The starting design was a 66-residue minibinder of two helices joined by a short loop, modelled against a putative bacterial methyltransferase.

Target sequence: MKPLSAPIPTPSTTLTRGRDANEAVAPSSGPALLTPFDVRAYHEALAARGLARQGTSPRVYCHTGLVDRLPPPGTPGPELRERMRDSQEAMLAELARAMGPFPDGGEVLDMGSVLGGSALYWAQEHRARVTAMVTVPTHLEQVRRFVHEAGMGAHVQVRQCTGEPPRTRECYDAVIAVENTCALPRSEWLRGVHARLKPGGMLAIADCFWVRPNAVHPSENAWSRHLGSVNAFLADAREAGLELEAHDDVSARAVGFWTLSSELRVHEHLARAPTDAHSLRAALNAVRAESRREHLWLQQGLLDGGLEYALLVLRREG

Starting design: GKERRRRFRKEALEIIKEQIEELVKEVKKILKKNGSINPEDFYYLRRFLDFILILVAYVIKKLEER

The predicted pose of the binder on its target:
């Protein structure tokens, strides 16, 4: 029996909780009126955070993790980093379970790994042959270095995402996209995925989706303004010839990740602050403001059902 | 030296006190609503506890450095 964190029961939805989270405004308008998503800037920010936390290891993860049991409050930074890595691997392990057995040496297109961490996970833990698509050109050399350091050069190819799909058709057993659905017109992307999968191949998704778009207004630089809904995504997928095979709602298990992230941010701000009262107060105020914009709304949305962190497995029909 | 360490200790305690006072204020707000705390409240309150405990650990570490 997989334990869930004891402190994550179904929230009481009738109460206004924390003014900051409940003051969050839904995106100002539908997706068609938003500023185009700046994927490079988004990946640059994810990479900077990932390198700061995990850059001494070739497997640098930049995605949300699953946390079944929170560490005690005040856990030291090095232990929190290890718990964060473990949580991020738990997410990938859960997605792998939803996908079912990998064919040994199966061809995988990995989208959204940013610094190649999940690509290395699929290659090392599931013996996949991985093509890792890297969005930020300056990250290419870094990812190739990490692949080399991990000893996986024969199993992982690193390619620049050029905006056009590869011309090869039907060459992948799986396309895996962790936290990558906010980046594009989904209909077009899904048709591209279908074309690249072998008949019977699968698309695996781990991502956050809106359930109630009016629940929260994230920071201007947050990817959350470009989230879609599961229903809209599945409708577009069906039109592209991809049928839903598995849908797991892991929202309750993702809540604790944002507690880990918040605790690490406190450590990070304090480590940089000069040792005087003014600087310490400024660091704590900065962490609190950041937590209100990013961590609190994510936890609130996942707890109250305004957001869903979903694992989706879709199959190419023919 | 000794005077710098004493001043840092006092100032750090004042900051910790401020954080504890904020936590108490937040608990009072929650209690005023309906006299109960629900699961969302515990995640919210934990954030204040995390801030306080990590700050205390940081201060202890800085006071032990020579």
């Amino acid at each position: 029996m997989k334990p869930l964190s004891a402190p994550i029961p179904t929230p009481s939805t009738t109460l206004t909780r924390g003014r900051d989270a409940n003051e969050a405004v839904a995106p100002s308008s539908g997706p068609a009126l938003l500023t185009p998503f700046d994927v490079r800037a988004y990946h640059e920010a994810l990479a900077a955070r990932g390198l700061a936390r995990q850059g001494t290891s070739p497997r640098v993860y930049c995605h949300t993790g699953l946390v079944d049991r929170l560490p005690p409050p005040g856990t030291p930074g090095p232990e929190l980093r290890e718990r964060m890595r473990d949580s991020q691997e738990a997410m990938l392990a859960e997605l792998a379970r939803a996908m079912g057995p990998f064919p040994d040496g199966g061809e995988v297109l990995d989208m959204g790994s940013v610094l190649g961490g999940s690509a290395l996970y699929w290659a090392q833990e599931h013996r996949a042959r991985v093509t890792a698509m890297v969005t930020v050109p300056t990250h290419l050399e870094q990812v190739r270095r990490f692949v080399h350091e991990a000893g996986m050069g024969a199993h992982v190819q690193v390619r620049q995402c050029t905006g056009e799909p590869p011309r090869t058709r039907e060459c992948y057993d799986a396309v895996i996209a962790v936290e990558n659905t906010c980046a594009l017109p989904r209909s077009e992307w899904l048709r591209g995925v279908h074309a690249r999968l072998k008949p019977g191949g699968m698309l695996a998704i781990a991502d956050c989706f809106w359930v109630r778009p009016n629940a929260v207004h994230p920071s201007e630089n947050a990817w959350s303004r470009h989230l879609g809904s599961v229903n809209a995504f599945l409708a577009d997928a069906r039109e592209a010839g991809l049928e839903l095979e598995a849908h797991d709602d892991v929202s309750a298990r993702a809540v604790g990740f944002w507690t880990l992230s918040s605790e690490l941010r406190v450590h990070e701000h304090l480590a940089r602050a000069p040792t005087d009262a003014h600087s310490l107060r400024a660091a704590l105020n900065a962490v609190r403001a950041e937590s209100r914009r990013e961590h609190l709304w994510l936890q609130q949305g996942l707890l109250d059902g305004g957001l869903e962190y979903a694992l989706l497995v879709l199959r190419r029909e023919g | 030296g000794k005077e710098r360490r004493r001043r840092f200790r006092k100032e750090a305690l004042e900051i910790i006190k401020e954080q504890i006072e904020e936590l108490v204020k937040e608990v009072k707000k929650i209690l005023k609503k309906n006299g109960s705390i629900n699961p969302e409240d515990f995640y919210y309150l934990r954030r204040f506890l995390d801030f306080i405990l990590i700050l205390v650990a940081y201060v202890i570490k800085k006071l032990e450095e020579r």

The binder's second helix supplied most of the interface. Its Tyr43, Phe51, Ile54 and Tyr58 lay along the target's helices, while its Arg46 reached the target loop around Pro73 and formed a salt bridge with target Glu263. From the first helix, Phe8 and Ile15 rested on target Leu280, and Glu18 paired with target Arg281. All structures here, and every gain, loss or tie in binding, were computed rather than measured.

## Round 1: position 38

Changing Asn38 to His gave a design predicted to bind more tightly. Neither side chain at this position in the binder's loop kept steady contact with the target, so the contacts did not explain the gain. The variant became the parent sequence, the running best on which further changes were made.

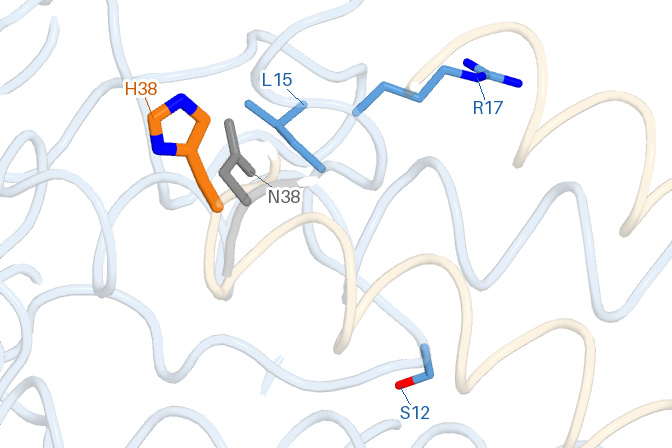
Asn38 to His near target Ser12, Leu15 and Arg17, with the old side chain in gray, the new one in orange and target residues in blue. Throughout, dashed lines are the polar contacts of just the one model drawn; the discussion ignores those that don't recur across predictions.

## Round 2: position 41

Asp41 to Gln left predicted binding about the same. This second-helix position had no lasting target contact with or without its negative charge, and binder Leu53 lost its contact with target Gly74 at no evident cost. The parent sequence kept Asp41.

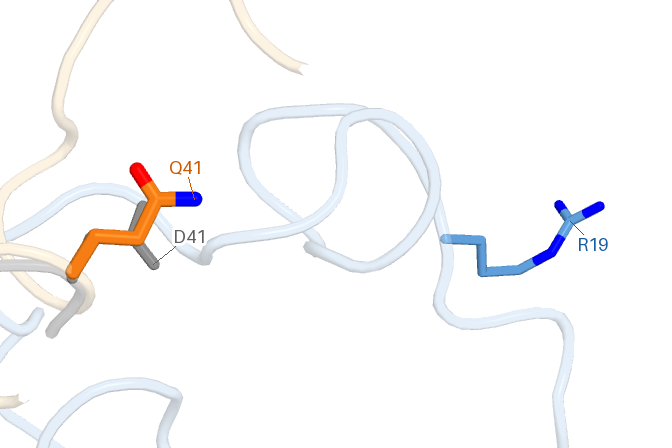
Asp41 to Gln, beside target Arg19.

## Round 3: position 46

With Arg46 changed to His, the binder was predicted to bind more weakly. Histidine still touched target Leu70 and Pro73 and hydrogen-bonded to the Pro71 backbone. However, it lost target Thr259, and the salt bridge to Glu263 became a hydrogen bond. Binder Tyr43, Phe48 and Ile54 also lost contacts. A shorter, mostly uncharged side chain probably could not match arginine in linking the target's loop to its acidic helix residue. Arg46 stayed.

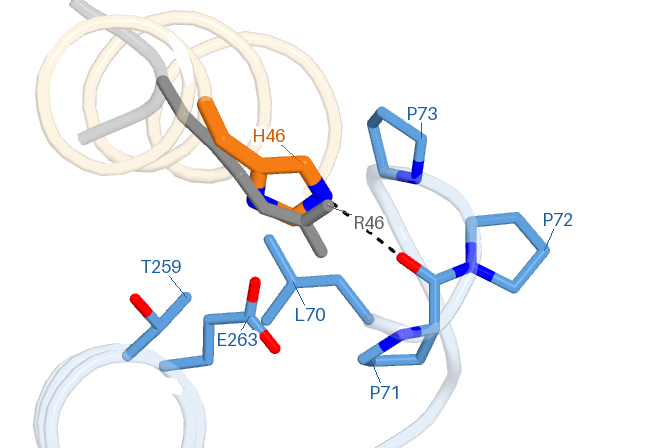
Arg46 to His among target Leu70, Pro71, Pro73, Thr259 and Glu263.

## Round 4: positions 44, 50 and 53

Tyr44 to Met, Asp50 to Lys and Leu53 to Lys were together predicted to bind far more weakly, and were discarded. In the parent sequence, Tyr44 lay on target Leu296, Asp50 on Pro73 and Glu263, and Leu53 on Pro73 and Gly74. Although lysine at 50 removed a pairing of like charges with Glu263, the variant could not be placed reliably on the target, so its contacts could not show which change was responsible.

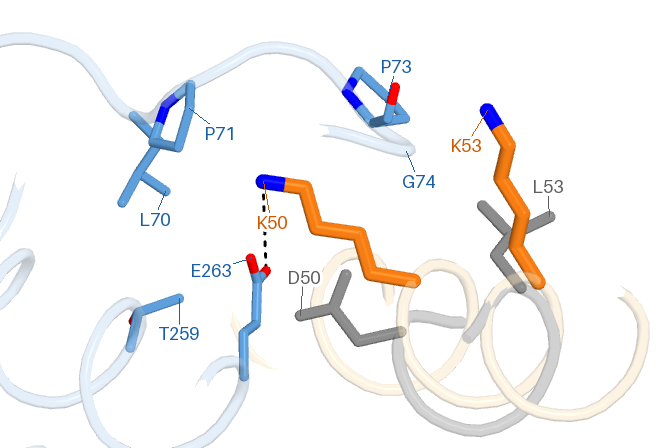
Asp50 to Lys and Leu53 to Lys, with target Pro73, Gly74 and Glu263.

## Round 5: positions 33 and 51

Predicted binding weakened after Lys33 to Gln and Phe51 to Tyr, and neither was kept. Position 33, on the first helix, stayed clear of the target. Tyr51 met target Val266, Val287 and Arg288 just as phenylalanine had. Its hydroxyl may have been unwelcome against the valines, though the two changes were not separated.

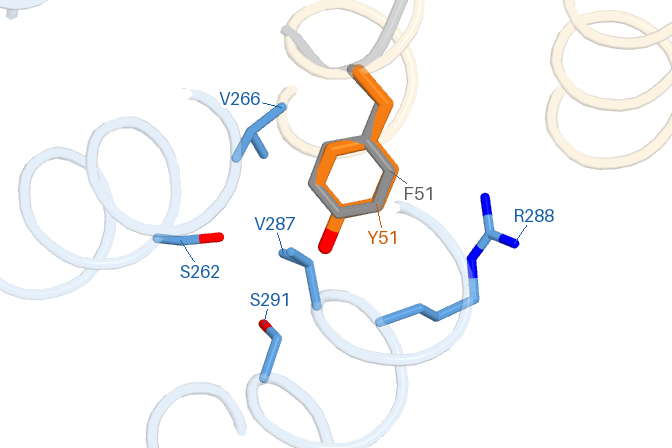
Phe51 to Tyr against target Val266, Val287 and Arg288.

## Round 6: positions 29 and 41

A variant carrying Lys29 to Arg and Asp41 to Ala was predicted to bind more tightly and became the parent sequence. Neither position touched the target steadily, before or after. Elsewhere, binder Arg47 gained a hydrogen bond to the backbone of target His295, and binder Phe51 reached target Leu284. The benefit may have been indirect, perhaps through alanine's preference for helices, but neither change was tested alone.

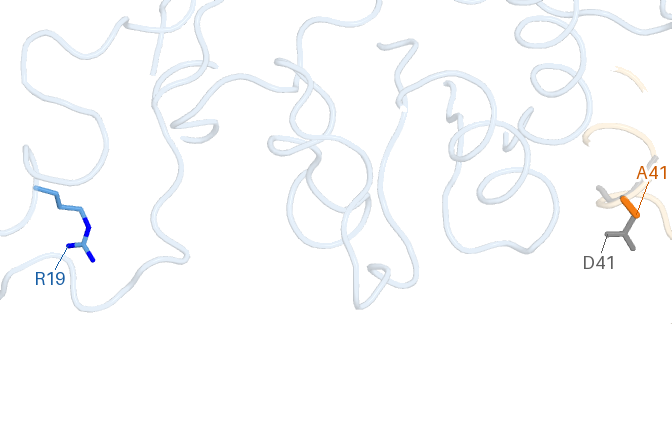
Asp41 to Ala, beside target Arg19.

## Round 7: position 56

Val56 to Thr was predicted to bind much more weakly. Valine at this second-helix position had no steady target contact; threonine only grazed target Leu280 and Leu284, with the binder in a different pose. The two residues are similar in shape, but threonine has a hydroxyl in place of a methyl, which may have disturbed the binder's own hydrophobic packing. Val56 was retained.

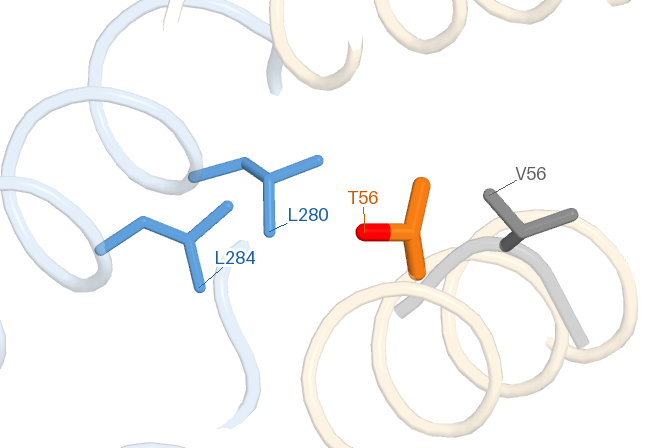
Val56 to Thr near target Leu280 and Leu284, with the old binder laid onto the new pose.

## Round 8: positions 51 and 58

Tighter binding was predicted for Phe51 to Val with Tyr58 to Phe, and both were carried forward. Phe51 had rested on target Val266 and Leu284, whereas the smaller valine merely brushed these and Arg288. Phe58 kept tyrosine's contacts with target Leu270 and Leu280. Removing a hydroxyl beside leucines, or easing crowding at 51, could have helped; the pair did not reveal which.

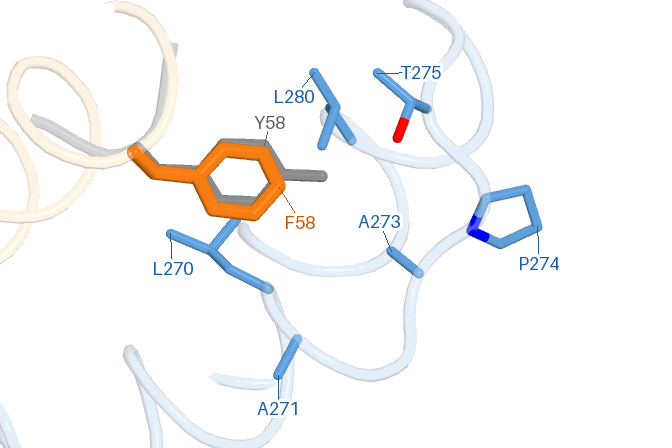
Tyr58 to Phe among target Leu270, Thr275 and Leu280.

## Round 9: positions 20, 46 and 53

Ile20 to Thr, Arg46 to Gly and Leu53 to Thr brought a large drop in predicted binding. Glycine gave up all of arginine's contacts, including the salt bridge to target Glu263, and Thr53 no longer reached target Pro73. Position 20, on the first helix, had no steady contact in either form. The binder adopted another pose, plausibly because it had lost its hold on the target loop. The parent sequence stood.

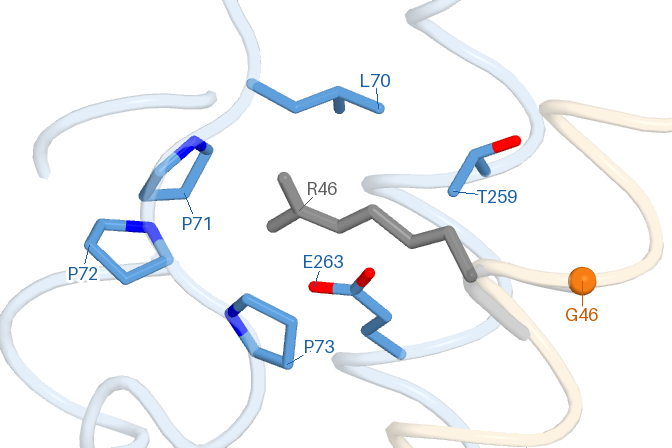
Arg46 to Gly, with target Leu70, Pro71, Pro73, Thr259 and Glu263.

## Round 10: positions 47, 48 and 49

The combination of Arg47 to Phe, Phe48 to Gln and Leu49 to Phe was predicted to bind more tightly and became the parent sequence. Arg47 had hydrogen-bonded to target Ser291 and Gln299 and touched Ser262, His295 and Leu296. In a shifted pose, Phe47 instead nestled against Ser262, Val266, Arg288 and Ser291. Gln48 replaced phenylalanine's packing against target Arg288 with a hydrogen bond, and binder Val51 settled onto that arginine. Phe49 took over leucine's contact with target Pro73, a natural partner for an aromatic ring. This redistribution of polar and nonpolar groups apparently suited the surface, though no single change could be credited.

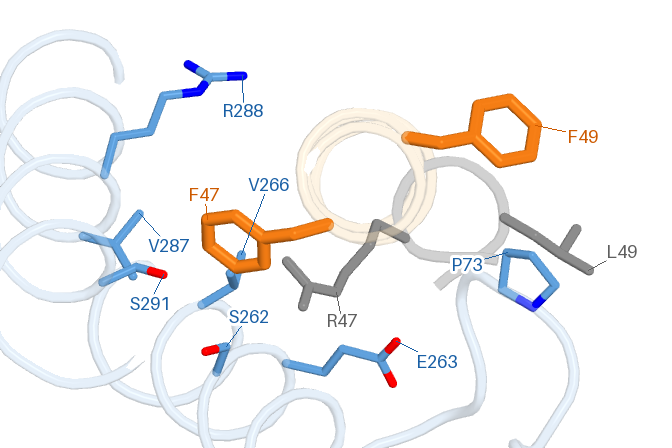
Arg47 to Phe and Leu49 to Phe, with target Pro73, Ser262, Val266, Arg288 and Ser291.

## Round 11: positions 30 and 47

After Ile30 to Val and Phe47 to Trp, the design was predicted to bind more weakly and was set aside. Position 30 stayed off the interface. Trp47 kept target Ser262 and Ser291 but exchanged Val266 and Arg288 for Val287 and Leu296. The larger ring may have fitted less well, although Val30 could also have contributed.

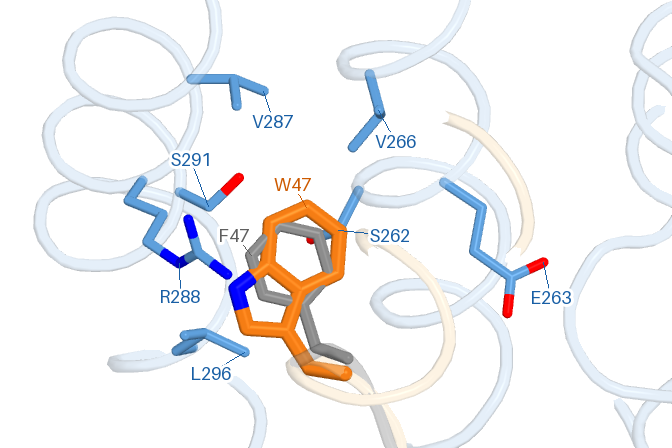
Phe47 to Trp among target Ser262, Val266, Val287, Arg288, Ser291 and Leu296.

## Round 12: position 20

On its own, Ile20 to Thr made little difference to predicted binding and was not adopted. Neither residue engaged the target. This suggested that the loss in round 9 came mainly from position 46, position 53 or both.

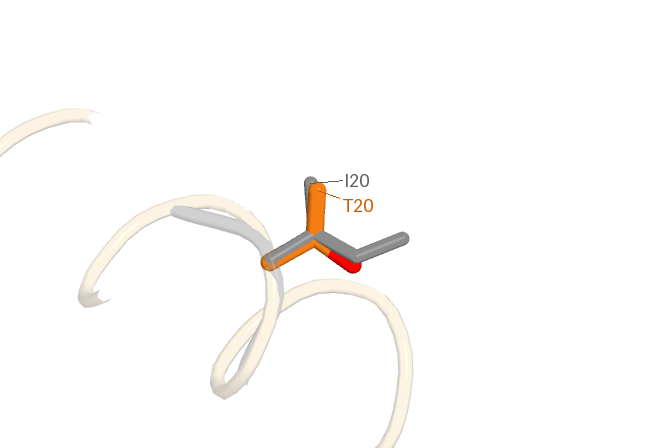
Ile20 to Thr, with no target residue close enough to be drawn.

## Round 13: positions 18, 41 and 46

Far weaker binding was predicted when Glu18 to Tyr, Ala41 to Trp and Arg46 to Phe were combined. Tyr18 lost the salt bridge to target Arg281, and Trp41 found no steady partner. Phe46 still covered target Leu70, Pro73 and Thr259 but could neither hydrogen-bond to Pro71 nor pair with Glu263. Packing alone seemed insufficient there, in keeping with round 3, though the other changes may have shared the cost. None was kept.

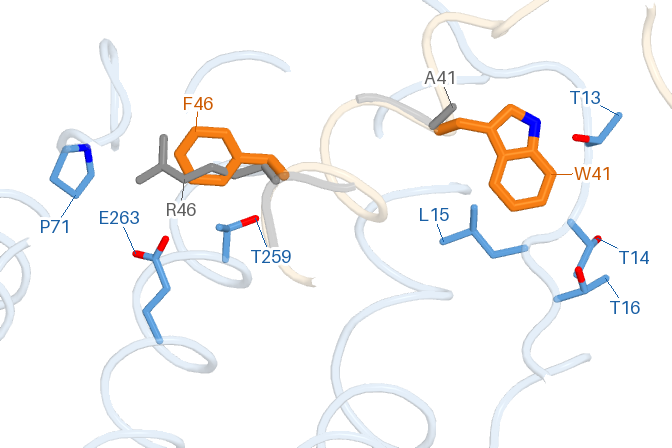
Arg46 to Phe and Ala41 to Trp, with target Thr13, Leu15, Pro71, Thr259 and Glu263.

## Round 14: position 58

Phe58 to Trp was predicted to bind about as tightly as the parent sequence. Tryptophan preserved the contacts with target Leu270 and Leu280, reached Thr275 and hydrogen-bonded to the Leu270 backbone. The site evidently had room for a larger ring, but the added contacts brought no clear benefit, and Phe58 remained.

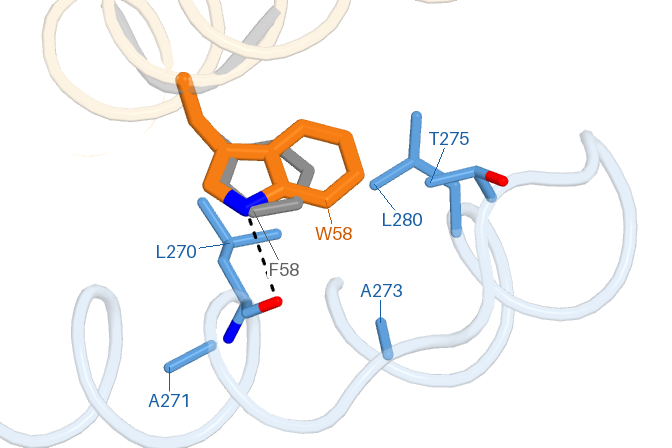
Phe58 to Trp beside target Leu270, Thr275 and Leu280.

## Round 15: positions 26 and 41

Glu26 to Ser with Ala41 to Gly left predicted binding essentially unchanged, and the pair was not taken up. Neither position held the target before or after, although binder Leu55 gained contact with target Leu284. Since glycine favors helices poorly, the result cast doubt on helix preference as the explanation for round 6.

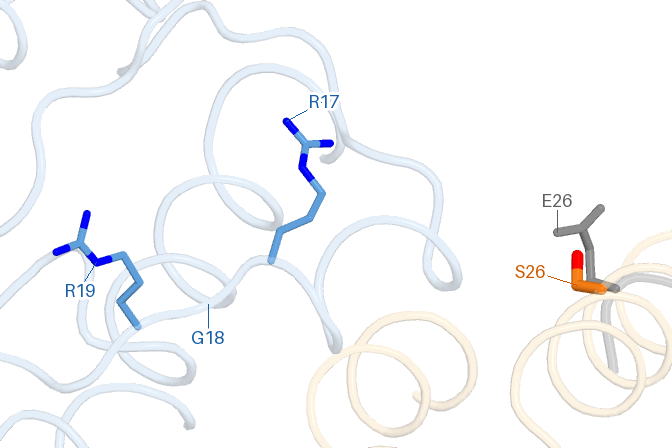
Glu26 to Ser near target Arg17, Gly18 and Arg19.

## Round 16: position 18

No clear difference in predicted binding followed Glu18 to Ala. The salt bridge to target Arg281 disappeared and the pose shifted, so that ion pair appeared dispensable, and its loss alone was unlikely to explain round 13. The parent sequence kept Glu18.

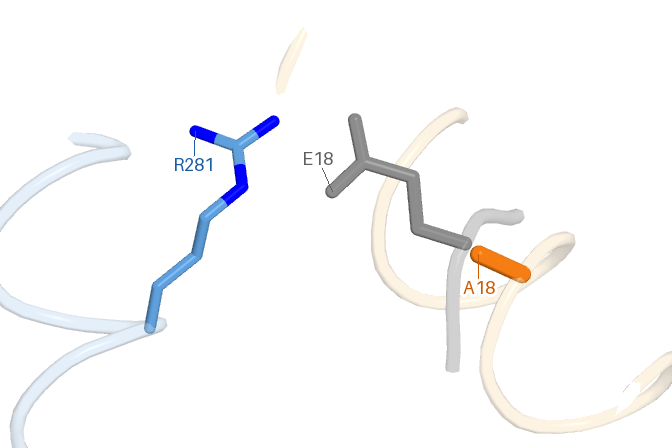
Glu18 to Ala opposite target Arg281.

## Round 17: positions 33, 44 and 47

Together, Lys33 to Tyr, Tyr44 to Glu and Phe47 to Tyr were predicted to bind more weakly and were dropped. Position 33 remained out of contact, while Glu44 scarcely reached target Leu296, where tyrosine had rested. Tyr47 gained a hydrogen bond to target Ser291 but lost Arg288. The pose shifted, and binder Pro39 and Glu40 left target Leu303. Poorer nonpolar packing may have outweighed the new bond.

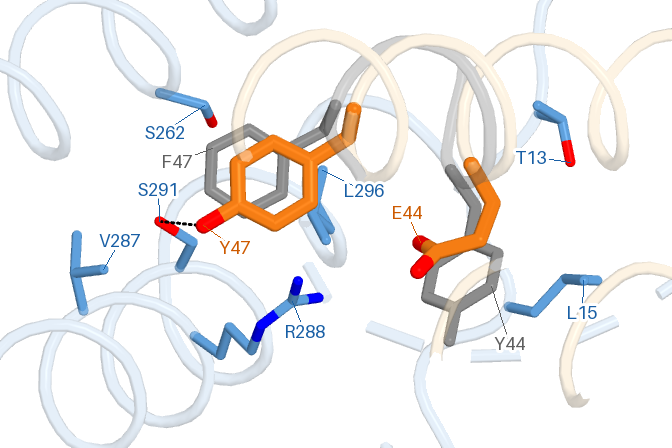
Phe47 to Tyr and Tyr44 to Glu, with target Ser262, Arg288, Ser291 and Leu296.

## What the predictions favored

The best design came from round 10 and carried Arg29, His38, Ala41, Phe47, Gln48, Phe49, Val51 and Phe58. It was predicted to bind far more tightly than the starting design, with a confidently modelled interface.

Final design: GKERRRRFRKEALEIIKEQIEELVKEVKRILKKNGSIHPEAFYYLRFQFDVILILVAFVIKKLEER

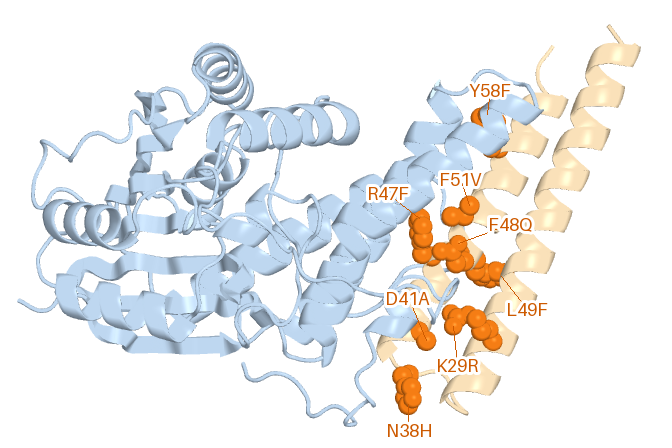
The final complex, with the target in pale blue, the binder in pale orange and side chains that differ from the start as orange spheres.

The predictions favored a long, positively charged side chain at binder position 46, joining the target's Pro71 backbone to Glu263. Around it they favored phenylalanine at 47 against target Val266 and Arg288, glutamine at 48 bonding to Arg288, a small nonpolar residue at 51, and hydrophobic residues at 49 and 53 on target Pro73. These surrounding preferences rested on grouped changes and were less certain.

Farther out, the favored design placed tyrosine at 44 on target Leu296 and an aromatic ring at 58, where phenylalanine or tryptophan served, on target Leu270 and Leu280. Binder Phe8, Ile15, Tyr43 and Ile54 also formed the interface but were never varied, and the salt bridge from binder Glu18 appeared optional.

The clearest changes to avoid were replacing Arg46 and making Val56 polar. With less certainty, the predictions also disfavored tryptophan or tyrosine at 47, tyrosine at 51, and polar or charged replacements for Tyr44 and Leu53. Positions without steady target contact still deserved attention, since changes at 38 and 56 moved predicted binding in opposite directions.